User: The target is an anti-anti-sigma factor from Actinomadura, possibly one domain of it, with the sequence MNTTYTTQGHTDIHPRVVLSVVRRPSFTVAALQGDLDLVTAPALRDGLLALLHPGQRMLVLDLSQLWFCDAAGISALISVWHRALALGVSMRLASPRSHVARILVDAVLEHGLRTYSTLPRALQQPLPPALEPAAV
The binder is a 90-residue minibinder that starts as MTRDEAIAEALRVLREMIDAGGDDFSVTPDGAPHGATVRVRITAEPPDGPVIREKLVIVPDEALDQLAEIARDALEQLRREMREELRRRR
Every structure and every binding outcome discussed here is computed by a structure prediction model; none has been measured in the laboratory. The first step combines I52M on the binder's third strand, P60I in a loop and E85K on its second helix. Do these substitutions favour binding or disfavour it?

Reply: They disfavour it, by a wide margin in the prediction, so the starting design stays the best design so far. There, the binder's Ile52 pairs backbone to backbone with the target's Arg23 and packs against it, Pro60 rests on the target's Pro15 and Arg16, and Glu85 forms a salt bridge with the target's Arg24. The variant's placement is too uncertain for its new contacts to be read. One likely contributor is E85K, which puts a positive charge where a negative one met an arginine, but the three changes can't be separated.

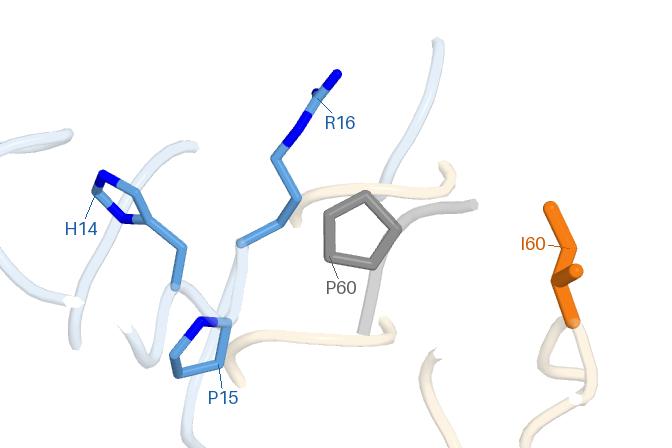
P60I, with the variant laid onto the earlier design's pose: old side chain gray, new one orange, and the target's His14, Pro15 and Arg16 blue. The close-ups each come from a single predicted structure, whose polar contacts are dashed; the description keeps to bonds found in a majority of the models.

User: The next step goes back to the starting design and makes P50Y, L56F and I58M, all on strand 3. Could you advise me whether they weaken or strengthen the binder's grip on the target?

Reply: They weaken it greatly, according to the model, and the starting design is kept. Tyr50 now packs on the target's Pro25, which Pro50 only grazed, and the neighbouring Val51 gains contact with the target's Arg24. Phe56 keeps Leu56's backbone pairing and packing with the target's Leu19. Met58 keeps the backbone bonds to the target's Arg16 and Val17, but loses Ile58's packing on Leu44 of the target. That lost greasy contact may be part of the cost; the contacts don't account for all of it.

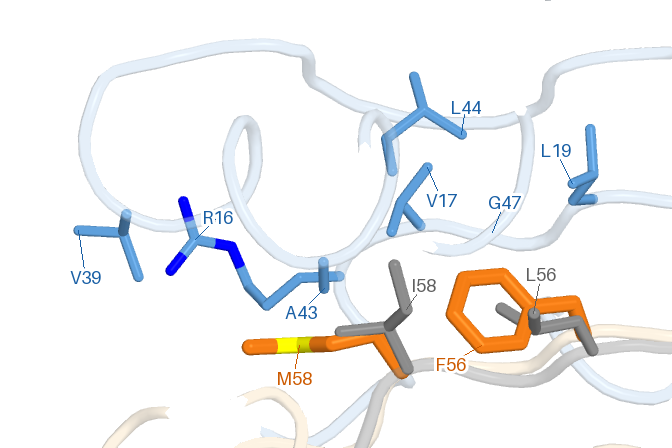
I58M and L56F beside the target's Arg16, Val17, Leu19, Val39, Ala43, Leu44 and Gly47.

User: Now a single substitution on helix 2, E69S. Does it leave binding intact?

Reply: Yes, essentially untouched in the prediction; with no gain to carry forward, the starting design remains the reference. Neither Glu69 nor Ser69 has a lasting contact with the target. Swapping a charged side chain for a small polar one probably matters little here because the position faces no partner.

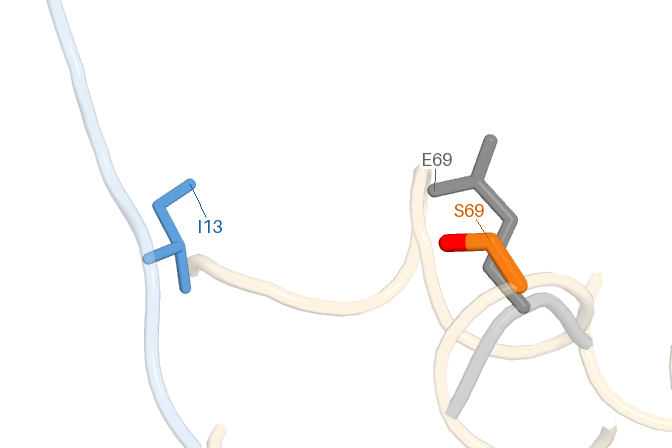
E69S, with the target's Ile13 the only target residue drawn.

User: The following step changes three loop positions: P60M, E62Y and Q66L. Does this variant bind the target less or more avidly than the best design so far?

Reply: Less avidly, by the model's estimate, so it is set aside. Glu62 had a salt bridge with the target's Arg16; Tyr62 packs on the target's Ile13 and Pro15 instead. Met60 gains a backbone bond to Pro15 and touches Val39 of the target, while position 66 makes only slight contact either way. The whole pose shifts, and strand 3 pays: Val57 leaves the target's Pro15, and Ile58 loses its backbone bond to Arg16. Losing the acid that faced Arg16 is a plausible reason, though the three changes are not separated.

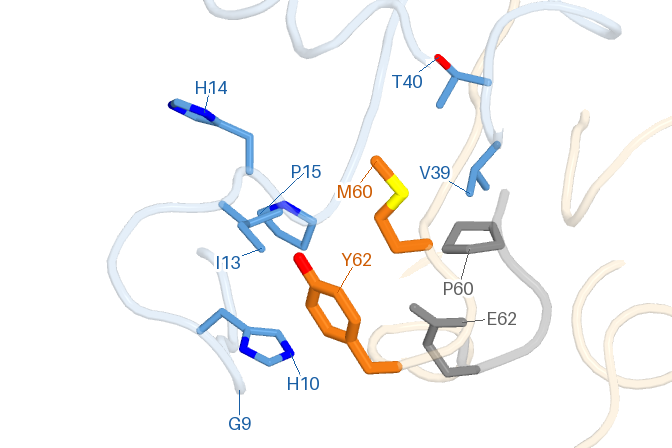
P60M and E62Y near the target's Gly9, His10, Ile13, His14, Pro15, Val39 and Thr40.

User: Next, P33G in a loop is paired with E85D on helix 2. Do they favour binding or disfavour it?

Reply: They favour it in the prediction, and the pair is carried forward as the best design so far. Pro33 only grazed the target's Val39, and Gly33 has no steady contact. Asp85 is one carbon shorter than Glu85 yet keeps the salt bridge with the target's Arg24, as expected when the negative charge is preserved. Neither change adds a contact that explains the gain, and nothing shows which of the two is responsible.

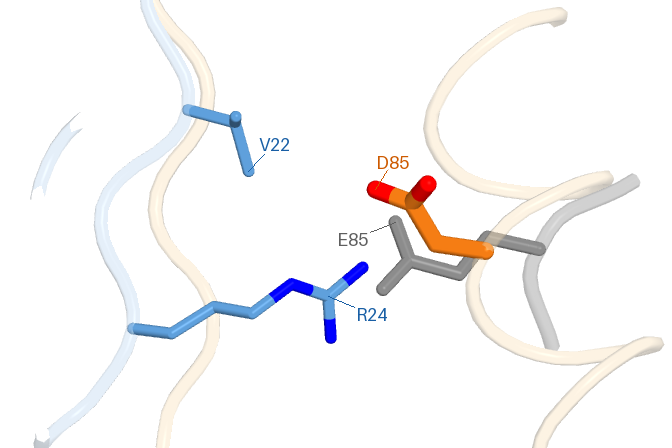
E85D beside the target's Val22 and Arg24.

User: Onto that design go V57W on strand 3, Q66L in a loop and R89Q near the end of the chain. Do they weaken or strengthen the grip?

Reply: They weaken it severely, the model predicts, and none is kept. Trp57 still packs on the target's Pro15 and Val18, as Val57 did, and Leu66 still packs on Ile13, as Gln66 did. Gln89 removes a positive charge that sat close to the target's Arg24, which might have been expected to help. The contact list therefore doesn't explain the fall; the bulk of tryptophan in a place that held a small valine is a reasonable suspect, no more.

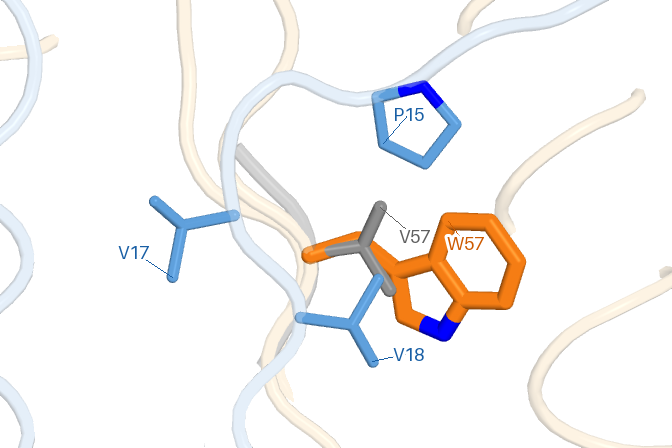
V57W against the target's Pro15, Val17 and Val18.

User: Then I58Y on strand 3 comes together with E69M on helix 2. Is binding left intact?

Reply: No, it is predicted to be impaired, and the best design so far is unchanged. Tyr58 gains a side-chain hydrogen bond to the backbone of the target's Ala43 and still packs on Ala43 and Val17. In exchange, position 58 loses its backbone bond to the target's Arg16 and its packing on Leu44, and the salt bridge between the binder's Glu54 and the target's Arg23 disappears. Residue 69 touches nothing before or after. The likely reading is that one new polar bond doesn't repay those losses.

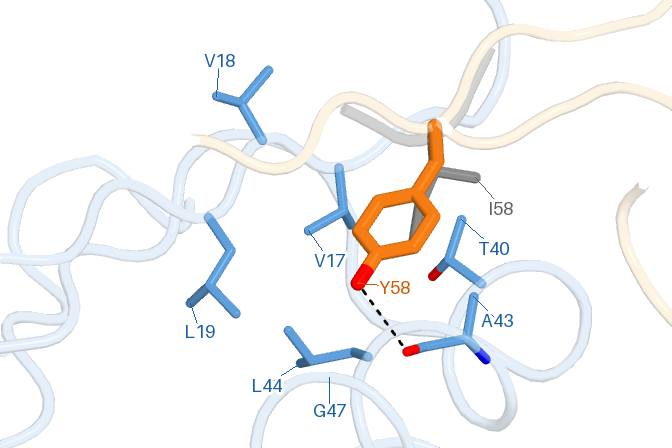
I58Y among the target's Val17, Val18, Leu19, Thr40, Ala43, Leu44 and Gly47.

User: A single loop substitution follows, D30N. Does the variant bind less or more avidly than the best design so far?

Reply: More avidly, in the prediction, so D30N joins the design as the new best. Asp30 had no steady contact with the target, and Asn30 just grazes the target's Ala43. The change was made alone, so the gain belongs to it. Asparagine is about the same size but uncharged, so losing a negative charge beside a nonpolar residue may help; the contact itself is too slight to say more.

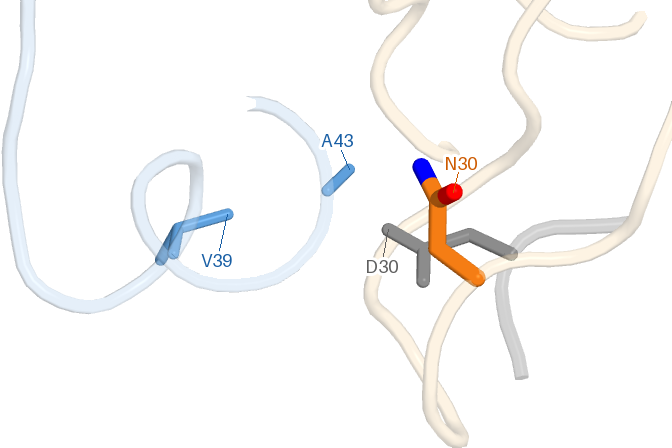
D30N near the target's Val39 and Ala43.

User: Position 30 changes again, as N30V, along with L56I on strand 3 and R89M near the chain's end. Do these favour binding or disfavour it?

Reply: They disfavour it, the model expects, and Asn30, Leu56 and Arg89 all stay. Val30 grazes the target's Ala43 much as Asn30 did. Ile56 keeps the backbone pairing and packing with the target's Leu19, but loses Leu56's contact with Gly47. Met89 takes a positive charge away from the target's Arg24 and puts only a faint contact there. The lost packing at Gly47 is a possible reason, in a step that can't tell its three changes apart.

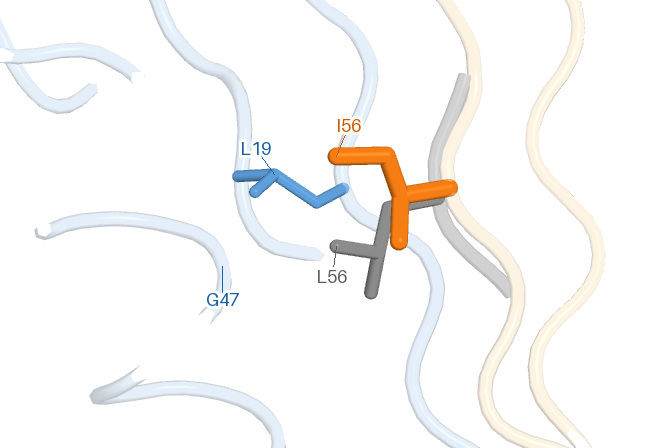
L56I with the target's Leu19 and Gly47.

User: What about D24E alone, on strand 1: does it weaken or strengthen the binder's grip?

Reply: Neither; the predicted grip is essentially unchanged, and Asp24 is retained. Neither acid has a steady contact with the target. The binder's Val51 picks up packing on the target's Arg24, without visible benefit. Both side chains carry the same negative charge, which fits the flat result.

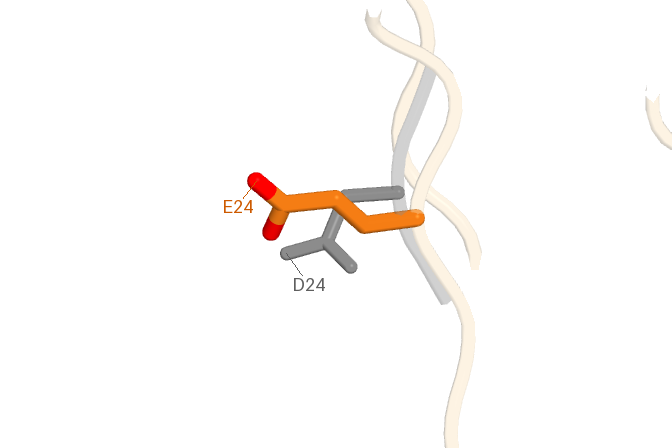
D24E, with no target residue close enough to be drawn.

User: The next step combines E54R and L56V on strand 3 with R89L. Does binding stay intact?

Reply: No, the model has it badly impaired, and the best design so far stands. Arg54 keeps the backbone pairing with the target's Val21 and also packs on Leu51, but its positive charge now lies close to the target's Arg23. Val56 still pairs with and packs on Leu19 while losing contact with Gly47 of the target. Leu89 barely meets the target's Arg24, though Val51 now packs there. Repulsion between Arg54 and Arg23 is the most natural explanation, unproven with three changes at once.

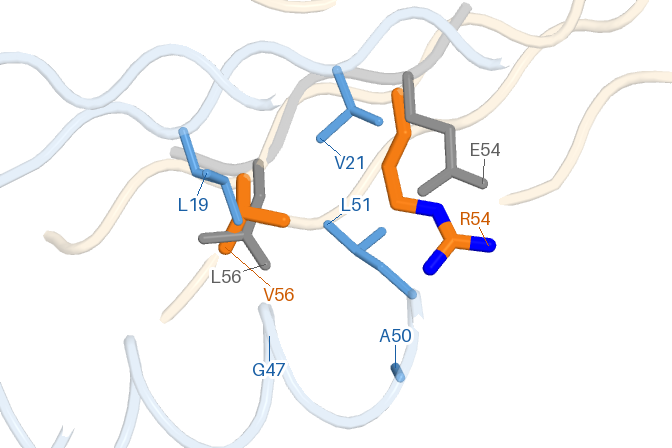
E54R and L56V beside the target's Leu19, Val21, Gly47, Ala50 and Leu51.

User: Two positions away from the target change next: R39H on strand 2 and D61G in a loop. Less avid or more avid?

Reply: Less avid, by prediction, so both original residues are kept. None of the four side chains, old or new, has a steady contact with the target, so the contacts offer no explanation. An effect on the binder's own fold is possible, since glycine makes a loop more flexible, but that is a guess.

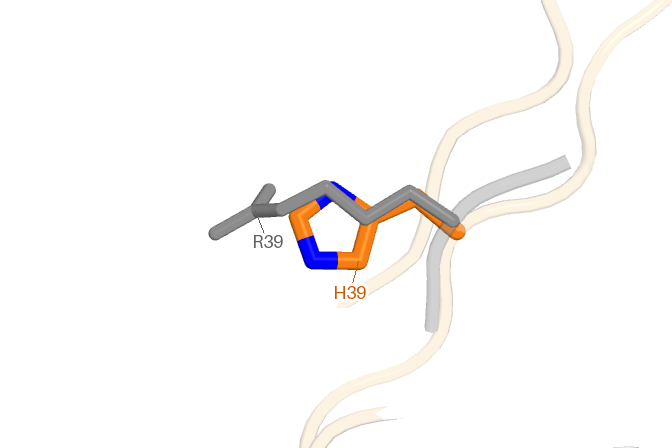
R39H, with no target residue close enough to be drawn.

User: Back on strand 3, I52N is combined with E54A. Do they favour binding or disfavour it?

Reply: They disfavour it in the model, and the design isn't updated. Asn52 keeps both the backbone pairing with the target's Arg23 and the packing on it. Ala54 keeps the backbone pairing with Val21 but loses Glu54's side-chain packing there. Val51 gains contact with the target's Arg24, which doesn't make up the difference. Alanine's short side chain probably reaches too little of the target, although I52N could share the blame.

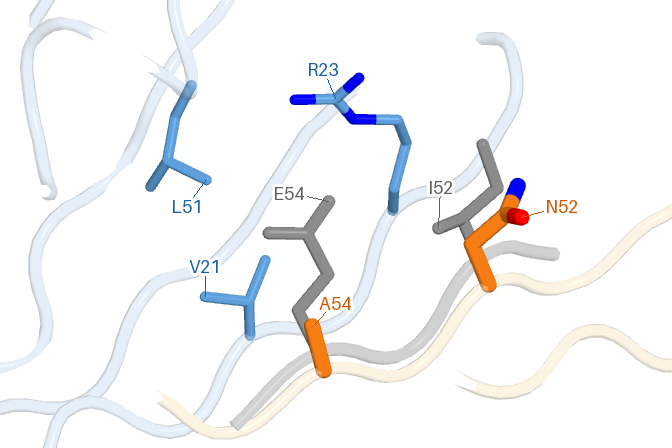
E54A and I52N with the target's Val21, Arg23 and Leu51.

User: Now H34M in a loop, with I52D and I58M on strand 3. Do they weaken or strengthen the grip?

Reply: They weaken it heavily, as computed, and all three are dropped. Met34 packs on the target's Val39 just as His34 did. Asp52 keeps its backbone pairing with the target's Arg23 and adds a salt bridge to it, and Val51 gains packing on Arg24. Met58, however, gives up Ile58's contacts with Thr40 and Leu44 of the target. That lost packing may outweigh the new salt bridge, if position 58 is indeed the cause.

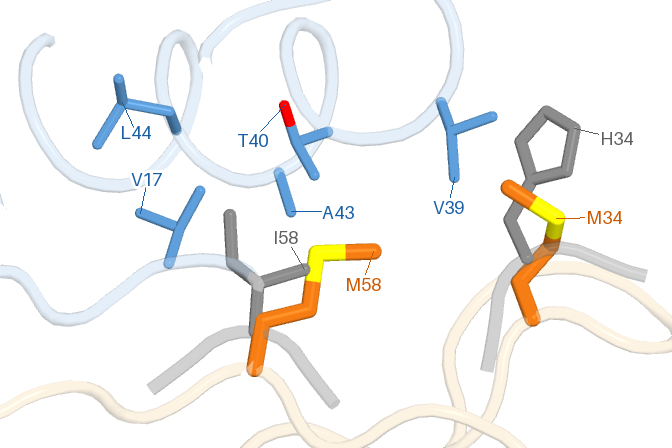
I58M and H34M near the target's Val17, Val39, Thr40, Ala43 and Leu44.

User: The following step brings T37I on strand 2 and two loop substitutions, P46F and A63D. Is binding left intact?

Reply: Yes, and the model predicts an improvement, so all three are carried into the new best design so far. Ile37 packs on the target's Ala43, which Thr37 only grazed. Asp63 forms a salt bridge with the target's Arg16, where Ala63 had just a faint contact with Ile13. Phe46 touches nothing on the target, as was true of Pro46. Around Arg16, the binder's Ile70 gains packing while Pro60 loses it. An added nonpolar contact and an added charge pair are sensible reasons for the gain, but the shares are unknown.

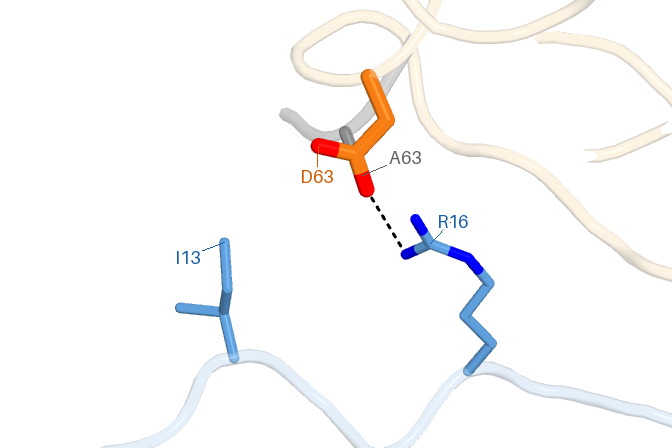
A63D with the target's Ile13 and Arg16.

User: On that design, A36D on strand 2 is tried with P50E on strand 3. Less avid or more avid?

Reply: Far less avid, the prediction says, so Ala36 and Pro50 remain. Residue 36 has no steady contact in either form. Glu50 only grazes the target's Arg23, Arg24 and Pro25, as Pro50 did, and forms no salt bridge despite the arginines nearby. Elsewhere, Val57 loses packing on the target's Val18 and Ile58 loses Thr40, while small contacts appear at Val51, Lys55 and Glu62. The weakened strand 3 packing may matter, but why these two changes cause it isn't clear.

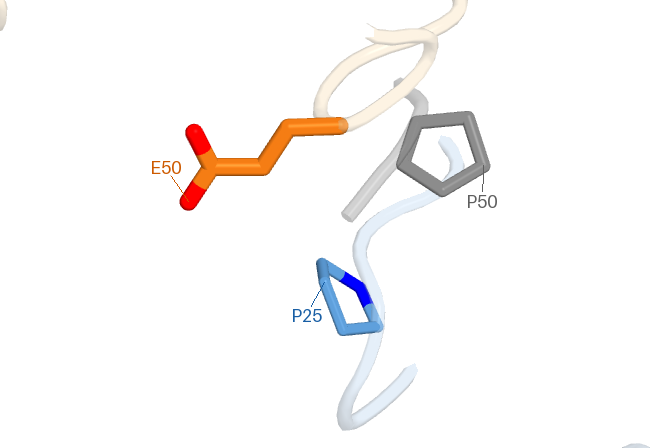
P50E beside the target's Pro25.

User: And K55E alone, in the middle of strand 3: does it favour binding or disfavour it?

Reply: It disfavours it, in the prediction, and Lys55 stays. Here the loss belongs to one change. Glu55 still packs on the target's Val18, still hydrogen-bonds to Ser20, and even adds packing on Ser20. The contacts therefore don't reveal the cause; the reversal of charge is the obvious difference.

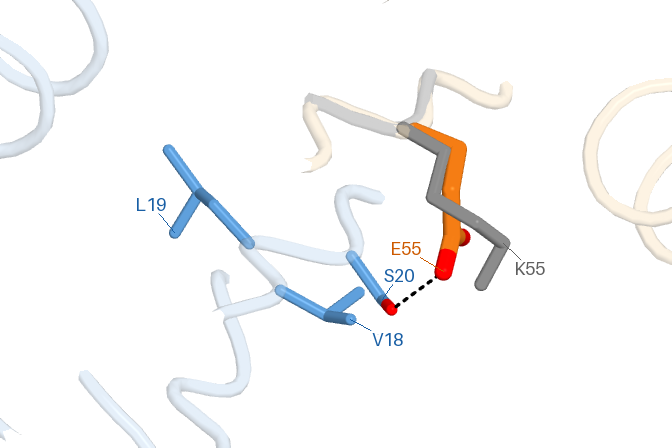
K55E with the target's Val18, Leu19 and Ser20.

User: Which design is the best overall?

Reply: The one that gained T37I, P46F and A63D, on top of P33G, E85D and D30N. It is predicted to bind far better than the starting design, through an interface the model places with confidence. Its sequence is MTRDEAIAEALRVLREMIDAGGDDFSVTPNGAGHGAIVRVRITAEFPDGPVIREKLVIVPDEDLDQLAEIARDALEQLRREMREDLRRRR

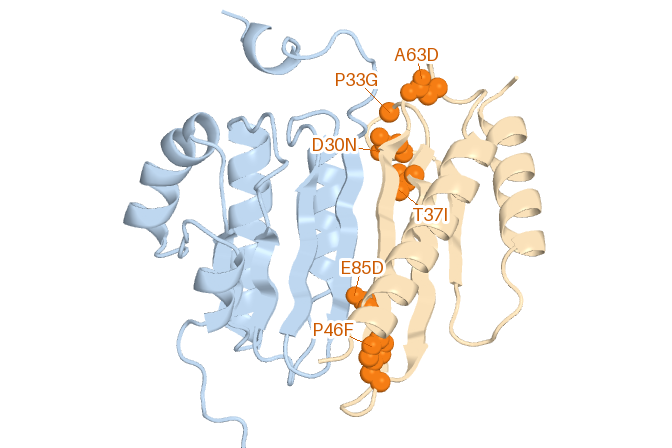
The whole final complex, target pale blue and binder pale orange, with the side chains that differ from the start as orange spheres.

User: So what does this target want from a binder?

Reply: Above all, the predictions favour a well-kept strand 3. Its residues 52, 54, 56 and 58 pair by backbone with the target's strand residues from Val17 to Arg23, and every step that altered this strand came out worse. Position 58 favours isoleucine, which packs on Val17, Thr40, Ala43 and Leu44 of the target; methionine and tyrosine both came with lost contacts and weaker predictions. Position 56 favours leucine over phenylalanine, isoleucine or valine, and 57 favours valine over tryptophan, though always in mixed steps. Lysine at 55 is better supported, because K55E was tested alone.

The target's arginines reward acids in the right places: Asp85 facing Arg24, Asp63 facing Arg16, Glu54 near Arg23. Avoid a positive charge at 54 or 85, with the caution that both were tested in company. Nor is any acid near an arginine enough: I52D and P50E sat in steps that fell far. Next to Ala43, a nonpolar Ile37 and an uncharged Asn30 look favourable, the latter on its own evidence.

Some positions tolerate change, such as 24 with another acid or 69 with serine. Lack of contact is no guarantee of safety, though, as R39H with D61G shows. And Arg89, despite sitting near Arg24, was never replaced in a step that improved the prediction, so whether it helps or hurts remains open.